# Nanobody variants against toxin ParE1/3/4

The target is toxin ParE1/3/4 from Desulfovibrionaceae.

Target sequence: MAKVVLSPEAIEDILSIHQYILERDGFAQAEAILQRLENKVYSLEKLSLRGKFPDELLDFGNSKIREIQEAPWRIFYYPEKDTIFVLAVLDGRRSMADLLLERLME

Starting nanobody, numbered sequentially along the chain: QVQLQESGGGLVQAGSSLRLACAATGSDFSSMTLGWYRQAPGKQRGMVAIISTLGITMYADSVKGRFTISRDNAKNTVYLQMNSLKPEDTATYYCHAFLYDPSSPDGDYSEYWGQGTQVTVSS

The two are predicted to dock like this:
Amino acid sequence: MAKVVLSPEAIEDILSIHQYILERDGFAQAEAILQRLENKVYSLEKLSLRGKFPDELLDFGNSKIREIQEAPWRIFYYPEKDTIFVLAVLDGRRSMADLLLERLME
Amino acid sequence: QVQLQESGGGLVQAGSSLRLACAATGSDFSSMTLGWYRQAPGKQRGMVAIISTLGITMYADSVKGRFTISRDNAKNTVYLQMNSLKPEDTATYYCHAFLYDPSSPDGDYSEYWGQGTQVTVSS
């Protein structure tokens, strides 16, 4: 069973989403979104190979970074031995190739 | 149903430390977001610290670097370690638990509050 580890940048992504929803929709909605995102991240312990390779990374020869979704957010991660590293949790409508590649090299 | 019981409050001098604990009874503790909130007389209840099911922590700016939230799911307990206490930290501290129902994406949730524990910091 794989262990899931979030990068500091992925944690900041989740906190930013939480703050955005908190300001717009209030505490209960922000907490619900947080738990939805965390449930999806936690699912990677058993289901990490079901994520697709991001389309915006195909031209860069990516064979490592995968994504799963909790709409409208995309969760980007890569497996490494018995650990799943979550790189980013981002709004799904923007191309993030440079950001993802930069976070991977961290 | 979940019941929350805080402990560890008291009267201390500025610069001291206290550790609050909140014991939960009932099921679902590991699936809950847990937090500490505080309220001074005449003020609104405010967030102090939250810890998510994956262990992601959030802190009010006024306590960052001084307070640490943690959880022990085996003991159904959430803690708040409070270091370098200041008179402005004087408040009733409340334990809070939030449970989102994953079968109801439109927002069914449960919230639970403890009765509070007093922390008084004298100069």

All structures, and all verdicts on whether a mutation strengthens, weakens or preserves binding, are computed rather than measured.

## Variant 1

Is M32L+D106N a help, a hindrance or neither for binding the target?

Result: A predicted help. Binder position 32, in CDR1, only grazes target Q35 as either methionine or leucine. Position 106, in CDR3, loses a negative charge but has no lasting target contact before or after. The contacts do not explain the gain, and neither mutation can be credited alone. This variant becomes the template.

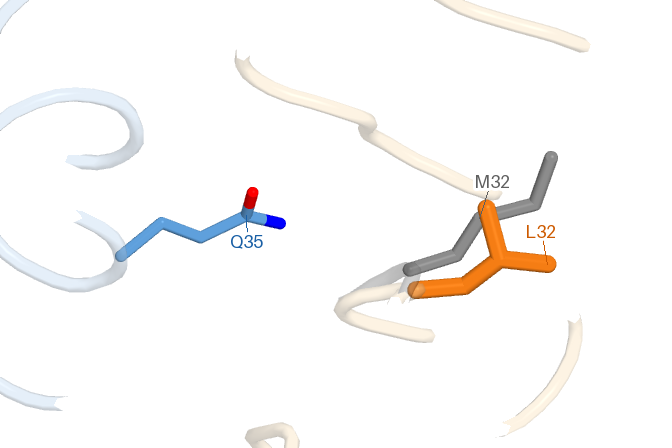
M32L beside target Q35, with the old side chain gray, the new one orange and target residues blue. In every panel, a dashed line is a polar contact in that particular model; the description keeps to bonds found in a majority of the models.

## Variant 2

Does L54H reduce binding to the target?

Result: No, predicted binding holds about level. In CDR2, binder L54 rests against target E38, V41 and Y42. Histidine keeps E38 and Y42, loses V41 and adds a backbone hydrogen bond to E38, while binder I56 trades target I11 for E38. The gains and losses may cancel. The template is unchanged.

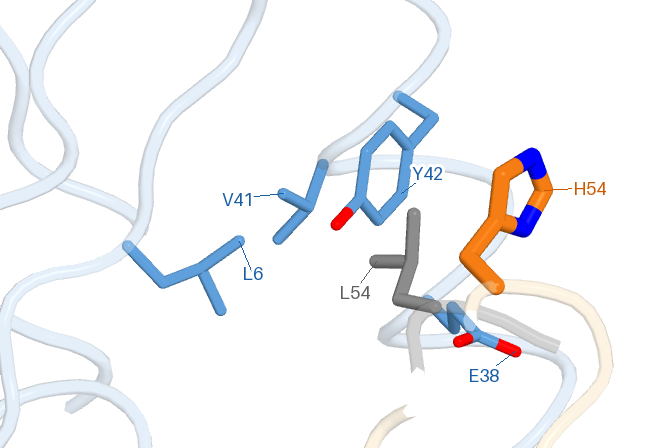
L54H with target L6, E38, V41 and Y42.

## Variant 3

Assume S31T+T33R is introduced. Is binding predicted to drop?

Result: Yes, sharply. In the template's CDR1, S31 brushes target Q35 and T33 hydrogen-bonds to it. The variant has no reliable docked position, so its contacts are unknown. A long, charged arginine may not fit where the small threonine sits, though the two mutations are not tested separately. The template stays.

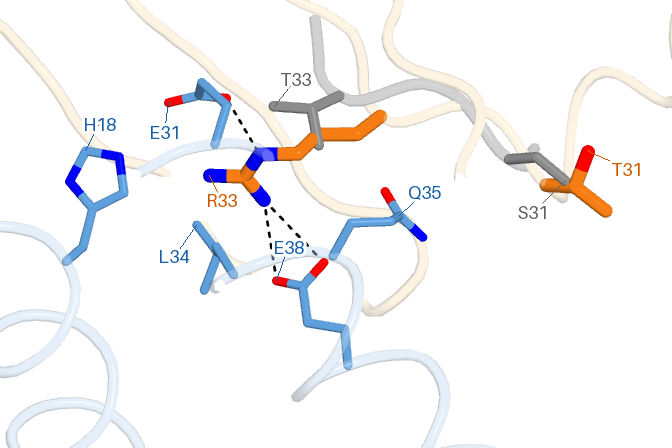
S31T+T33R with target E31, L34, Q35 and E38.

## Variant 4

Does M58W+F98I give the target a stronger partner than the template?

Result: No, a much weaker one is predicted. Binder M58, in CDR2, lies against target L15 and H18. Binder F98, in CDR3, covers target E31 and A32 and bonds to Q35 through its backbone. The variant cannot be placed with confidence. A bulky tryptophan could crowd the first patch, or a branched isoleucine could fit the second poorly. The pair is dropped.

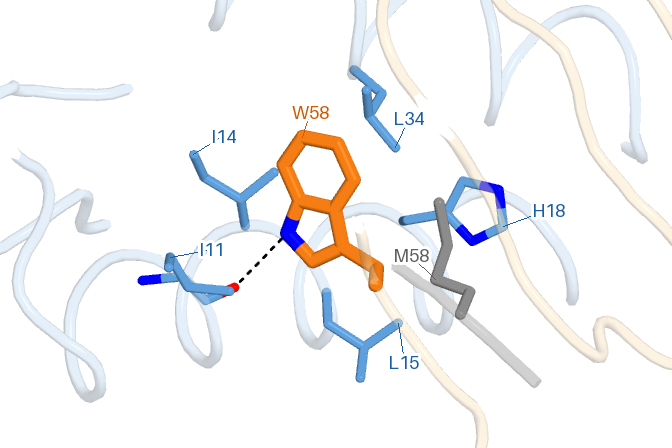
M58W with target I11, I14, L15, H18 and L34.

## Variant 5

Should S31G+S52A take priority when choosing binders to make?

Result: Not particularly; predicted binding is about the same. Binder G31 gives up a light touch on target Q35. In CDR2, A52 lies against target L34 and E38 but lacks serine's hydrogen bond to E38.

The binder also shifts. Its L54 and G55 gain backbone bonds to target E38 and its I50 reaches target H18, while contacts with target I11, I14 and V41 are lost. The new bonds may offset the losses. The template stays.

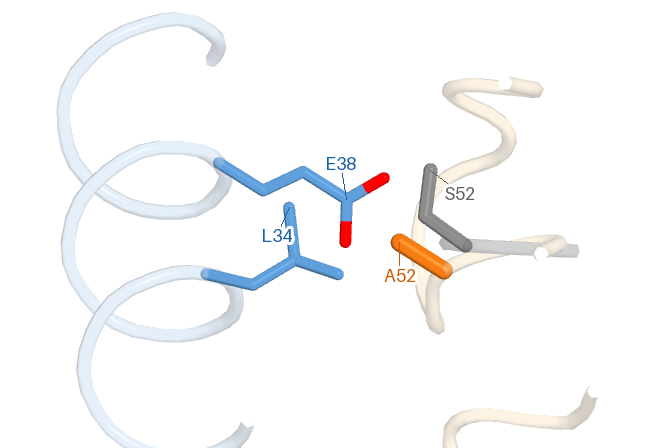
S52A with target L34 and E38.

## Variant 6

What is the verdict on S31R: help, hindrance or neither?

Result: A help, by prediction. Like the serine it replaces, binder R31 only skims target Q35, so direct contacts do not account for the gain. Its positive charge might complement acidic target residues such as E31 and E38 from a distance, but no salt bridge appears. S31R joins the template.

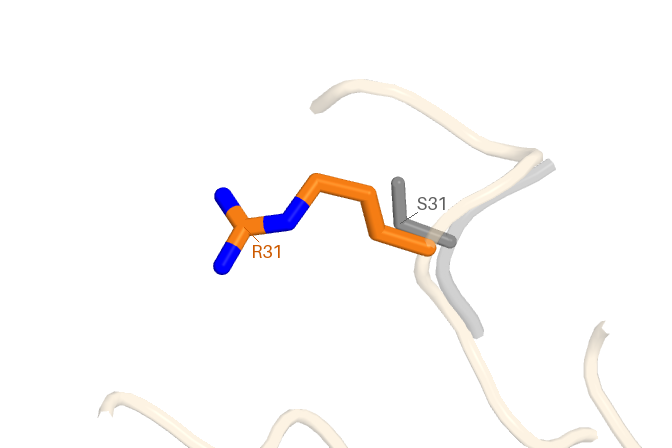
S31R, with no target residue close enough to be drawn.

## Variant 7

Does S52H+L54G weaken binding?

Result: Yes, it is predicted to. Binder H52 stays against target L34 but hydrogen-bonds to target E31 instead of E38. G54 makes backbone bonds to target E38 and Y42, but has no side chain to cover E38 and V41 as leucine does.

Elsewhere, binder I56 loses target L15, and binder F98 loses target A32 and its bond to Q35. New contacts, including binder T33 with target E31 and binder F98 with target F27, apparently do not compensate. Neither mutation is kept.

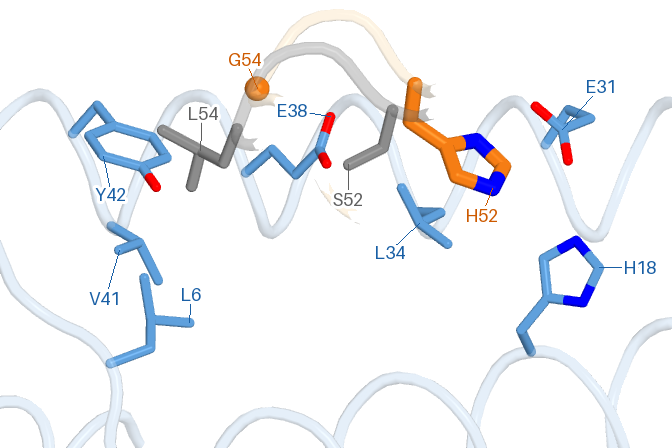
S52H+L54G with target E31, L34, E38, V41 and Y42.

## Variant 8

Suppose T53N is introduced. Is binding expected to fall?

Result: Yes, it is predicted to fall. In CDR2, binder T53 hydrogen-bonds to target E38 through both backbone and side chain. Asparagine keeps the backbone bond but otherwise just leans on E38. Threonine's hydroxyl seems placed to meet the carboxylate in a way the longer amide is not. The template keeps T53.

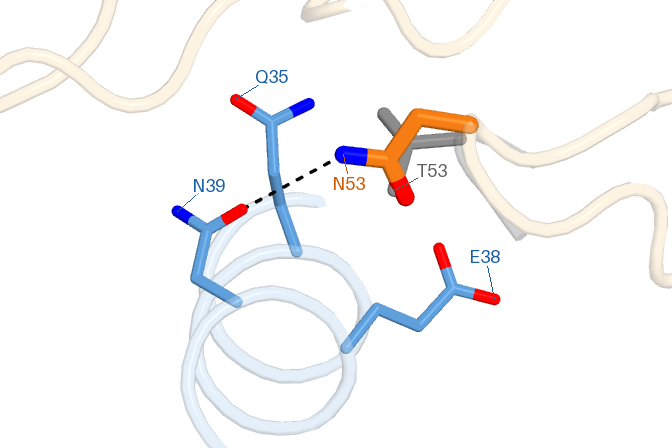
T53N with target Q35, E38 and N39.

## Variant 9

Does S52K+T53Y make a stronger partner than the template?

Result: No, a far weaker one in the prediction. Binder S52 and T53 both hydrogen-bond to target E38, and S52 also touches target L34. No dependable binding arrangement emerges for the variant. Lysine could in principle pair with glutamate, but two large side chains probably overfill a site suited to small hydroxyl residues. The template stands.

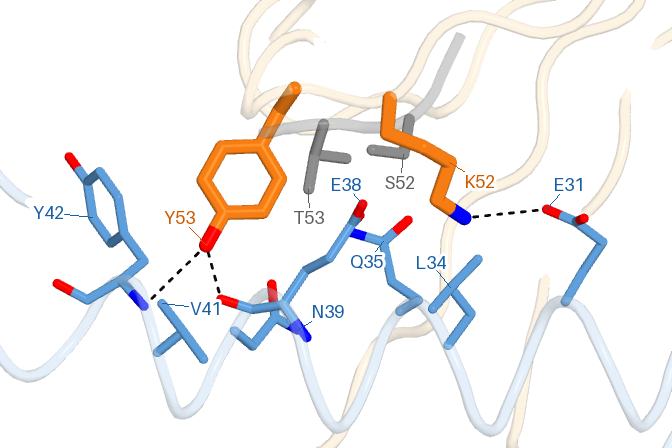
S52K+T53Y with target L34, Q35, E38 and N39.

## Variant 10

Does R31G+Y100L deserve priority among binders to make?

Result: No; predicted binding falls steeply. Binder G31 replaces arginine's glancing contact with a backbone bond to target Q35. In CDR3, Y100 lies across target A32, Q35 and R36 and has its own backbone bond to Q35. Leucine keeps all of this except R36, and binder F98 gains packing against Q35. Removing the arginine that helps in variant 6 may contribute, but this pair alone cannot assign the loss. The template is retained.

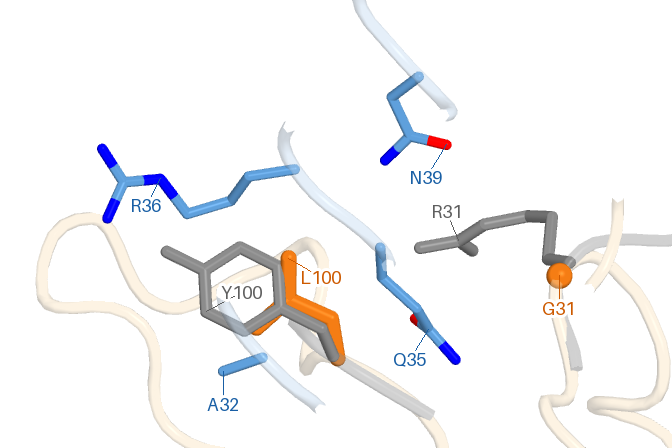
R31G+Y100L with target A32, Q35, R36 and N39.

## Variant 11

Is L32F+L54I a help, a hindrance or neither?

Result: A large predicted hindrance. Binder F32 loses leucine's faint contact with target Q35. I54 keeps target E38 but exchanges V41 for L6 and Y42, and binder M58 gains target L34. These changes do not readily explain so large a loss. The bigger ring at 32 or the branching at 54 might distort a loop. Both are discarded.

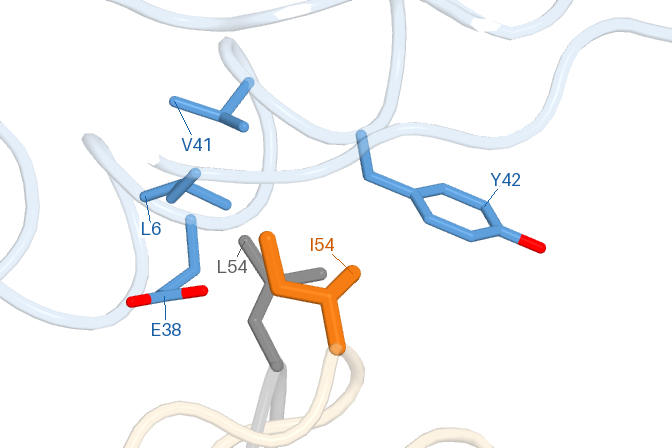
L54I with target L6, E38, V41 and Y42.

## Variant 12

Does Y100L alone reduce binding?

Result: No, computed binding roughly holds. Binder L100 reproduces tyrosine's contacts with target A32, Q35 and R36, including the backbone bond to Q35, and binder F98 gains packing against Q35. A sizeable nonpolar side chain seems sufficient here, without ring or hydroxyl. This points to R31G, at least in that combination, as the cause of the loss in variant 10. The template keeps Y100.

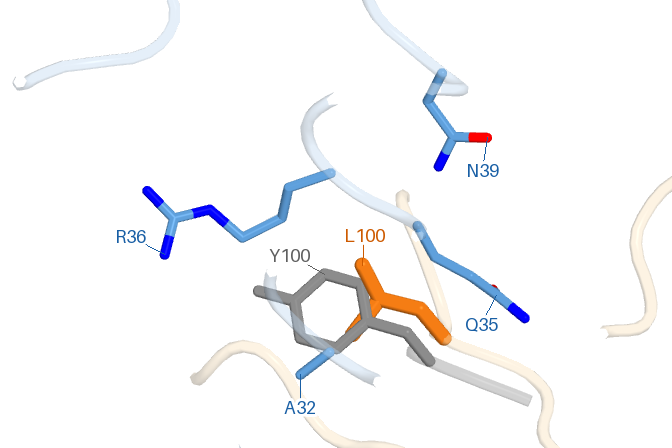
Y100L with target A32, Q35, R36 and N39.

## Variant 13

Assume Y100L+G107N is introduced. Is binding predicted to drop?

Result: No, it is predicted to rise. Binder L100 again preserves tyrosine's contacts. Further along CDR3, G107 has no consistent target contact, whereas N107 just reaches target R36. Since Y100L alone is neutral, G107N appears to supply the gain, at least alongside leucine. The new contact is slight, so replacing a flexible glycine may also help by steadying the loop. Both mutations enter the template.

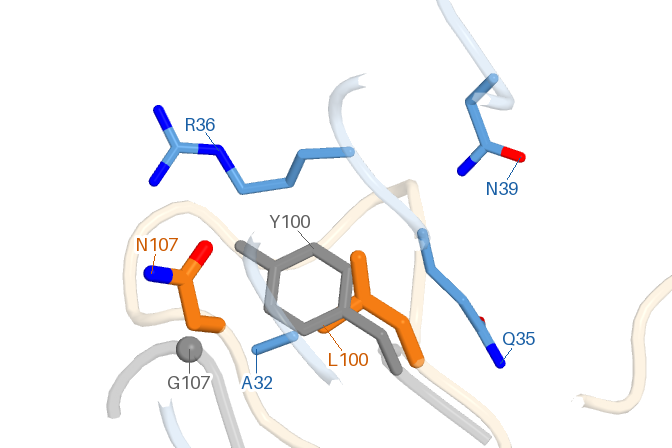
Y100L+G107N with target A32, Q35, R36 and N39.

## Variant 14

Does F98L offer the target a stronger partner than the template?

Result: No, a weaker one is predicted. Like phenylalanine, binder L98 contacts target A28, E31 and A32 and keeps the backbone bond to Q35, but its surroundings rearrange. Binder I50 and H96 lose target F27, and binder L54 loses a backbone bond to target E38. Binder M47 picks up F27, while Y37 and I50 reach target E31. The flat phenyl ring may seat the binder better against this helical surface. F98 stays.

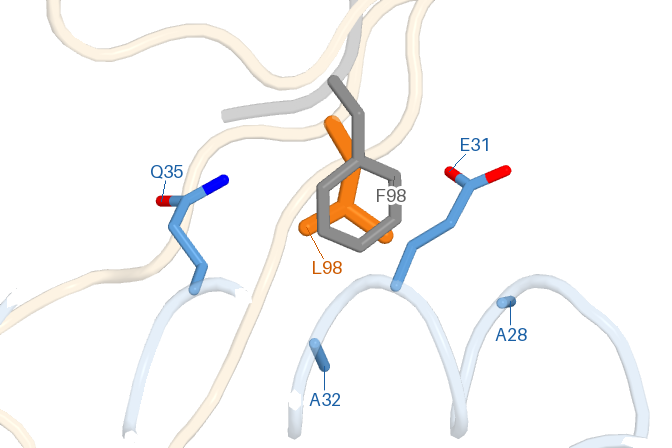
F98L with target A28, E31, A32 and Q35.

## Variant 15

Should S52A alone be prioritized?

Result: No; predicted binding falls. Binder A52 still touches target L34, but without a hydroxyl it cannot hydrogen-bond to target E38. Variant 5 tolerates this mutation, but on an earlier template, with S31G and a shifted position that adds backbone bonds to E38. No such replacement appears here, which probably explains the difference. S52 stays.

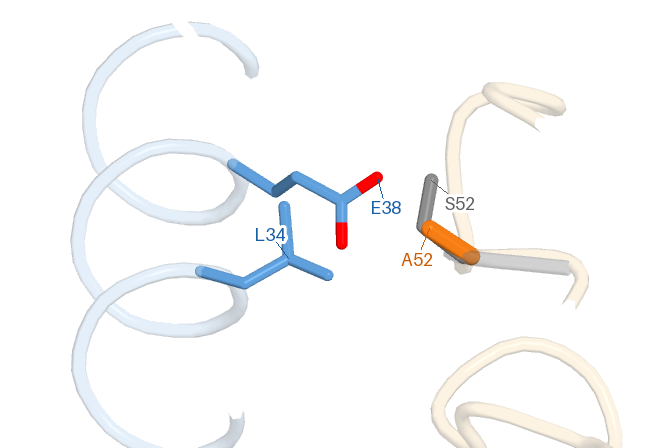
S52A with target L34 and E38.

## Variant 16

How does L100T rate: help, hindrance or neither?

Result: A major hindrance, by prediction. Binder T100 keeps its contact and backbone bond with target Q35 and adds a side-chain hydrogen bond to it, but no longer reaches target A32 or R36. Binder L54 also loses its backbone bond to target E38. The wider coverage that leucine and tyrosine provide appears to be worth more than an extra polar bond. The template keeps L100.

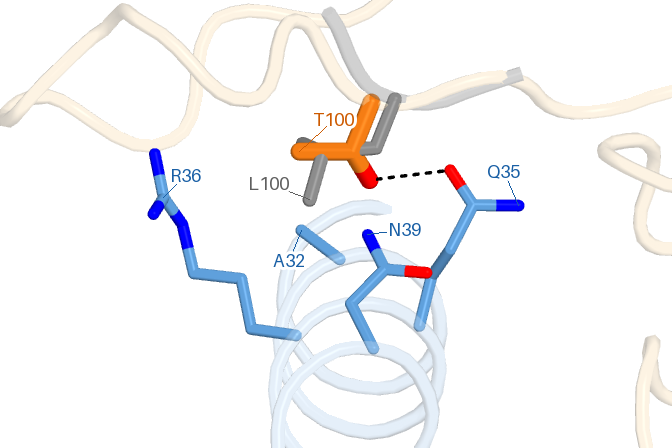
L100T with target A32, Q35, R36 and N39.

## Variant 17

Does Y109A reduce binding?

Result: Yes, predicted binding is greatly reduced. In CDR3, binder Y109 rests on target A28, and alanine is too short to maintain that contact. A small target side chain lets a ring lie close to the helix, which may make this contact valuable. The tyrosine might also support the shape of CDR3. It remains in the template.

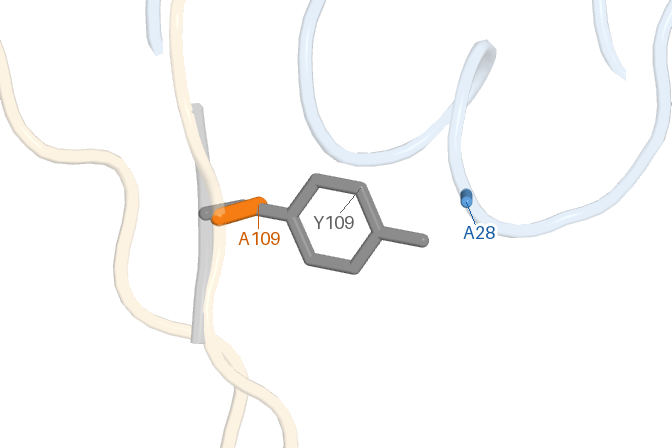
Y109A with target A28.

## Variant 18

Suppose I56P+F98W is introduced. Is a drop in binding expected?

Result: Yes, a large drop is predicted. In CDR2, binder I56 fills a hydrophobic patch of target I11, I14 and L15; proline keeps only L15 and adds H18. Binder W98 retains target E31, A32 and the backbone bond to Q35, but trades packing on A28 for Q35.

Binder S52, L54 and M58 also lose their respective contacts with target L34, E38 (the backbone bond) and L15. Proline's constrained backbone, tryptophan's bulk or both may unseat the interface. The template is unchanged.

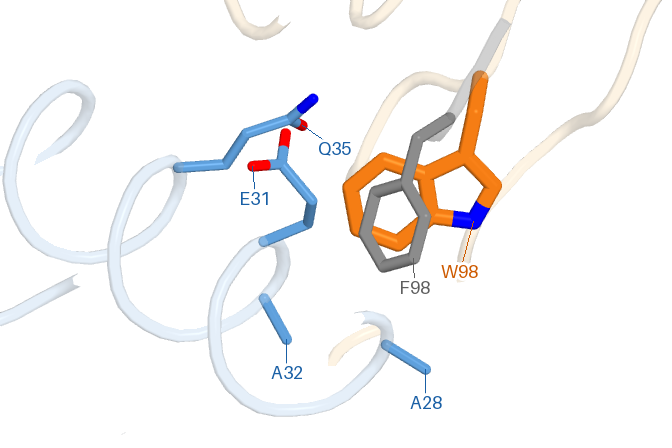
F98W with target A28, E31, A32 and Q35.

## Variant 19

Does I50N+I56M make a stronger partner than the template?

Result: No, a weaker one is predicted. At the start of CDR2, binder I50 sits against target F27, whereas the polar asparagine only brushes F27 and target E31. Binder M56 keeps isoleucine's contacts with target I11, I14 and L15 and adds E38. Lost hydrophobic contact at F27 is the likelier cause, though neither mutation is isolated. The pair is not adopted.

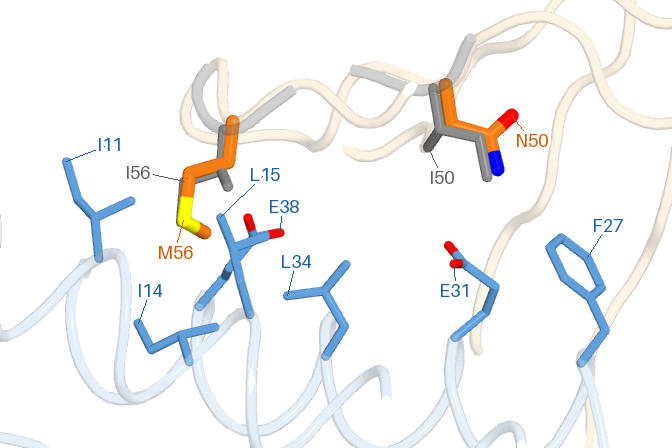
I50N+I56M with target I11, I14, L15, F27, E31 and E38.

## The resulting design

The best design is variant 13, carrying S31R+M32L+Y100L+D106N+G107N. It is predicted to bind far better than the starting nanobody, and its modelled interface is of moderate confidence.

Final sequence: QVQLQESGGGLVQAGSSLRLACAATGSDFSRLTLGWYRQAPGKQRGMVAIISTLGITMYADSVKGRFTISRDNAKNTVYLQMNSLKPEDTATYYCHAFLLDPSSPNNDYSEYWGQGTQVTVSS

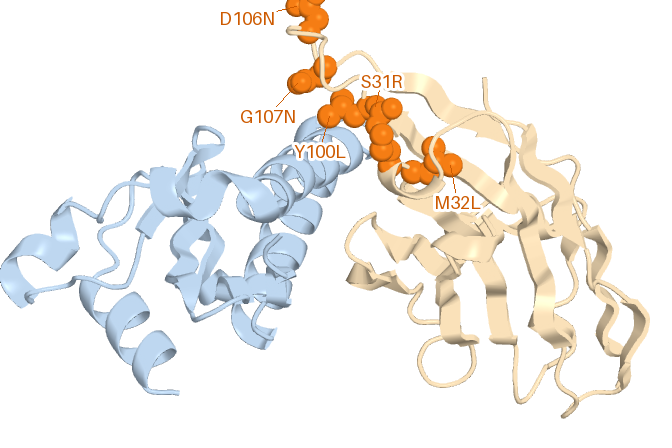
The whole final complex, with the target pale blue, the binder pale orange and side chains that differ from the start as orange spheres.

## What this target wants from a binder

The predictions favor small hydroxyl residues facing the target's polar helical positions: binder S52 and T53 for target E38 and, less certainly, binder T33 for target Q35.

Around these, they favor well-fitted nonpolar surfaces. In CDR3, that means F98 over target A28, E31 and A32, leucine or tyrosine at 100 across target A32, Q35 and R36, and Y109 on target A28. Binder positions 98 and 100 also hold target Q35 through their backbones. In CDR2, I56 and M58 cover target I11, I14, L15 and H18, while I50 joins CDR3's H96 on target F27; these rest on paired mutations or contacts alone. Binder position 54, beside target E38, accepts leucine or histidine.

The predicted gains come from the margins: binder R31, N107 alongside L100, and the L32 and N106 pair. In the core, the predictions argue against enlarging binder positions 33, 52 or 53, removing the hydroxyls that meet target E38, replacing F98, or putting short side chains at 100 or 109.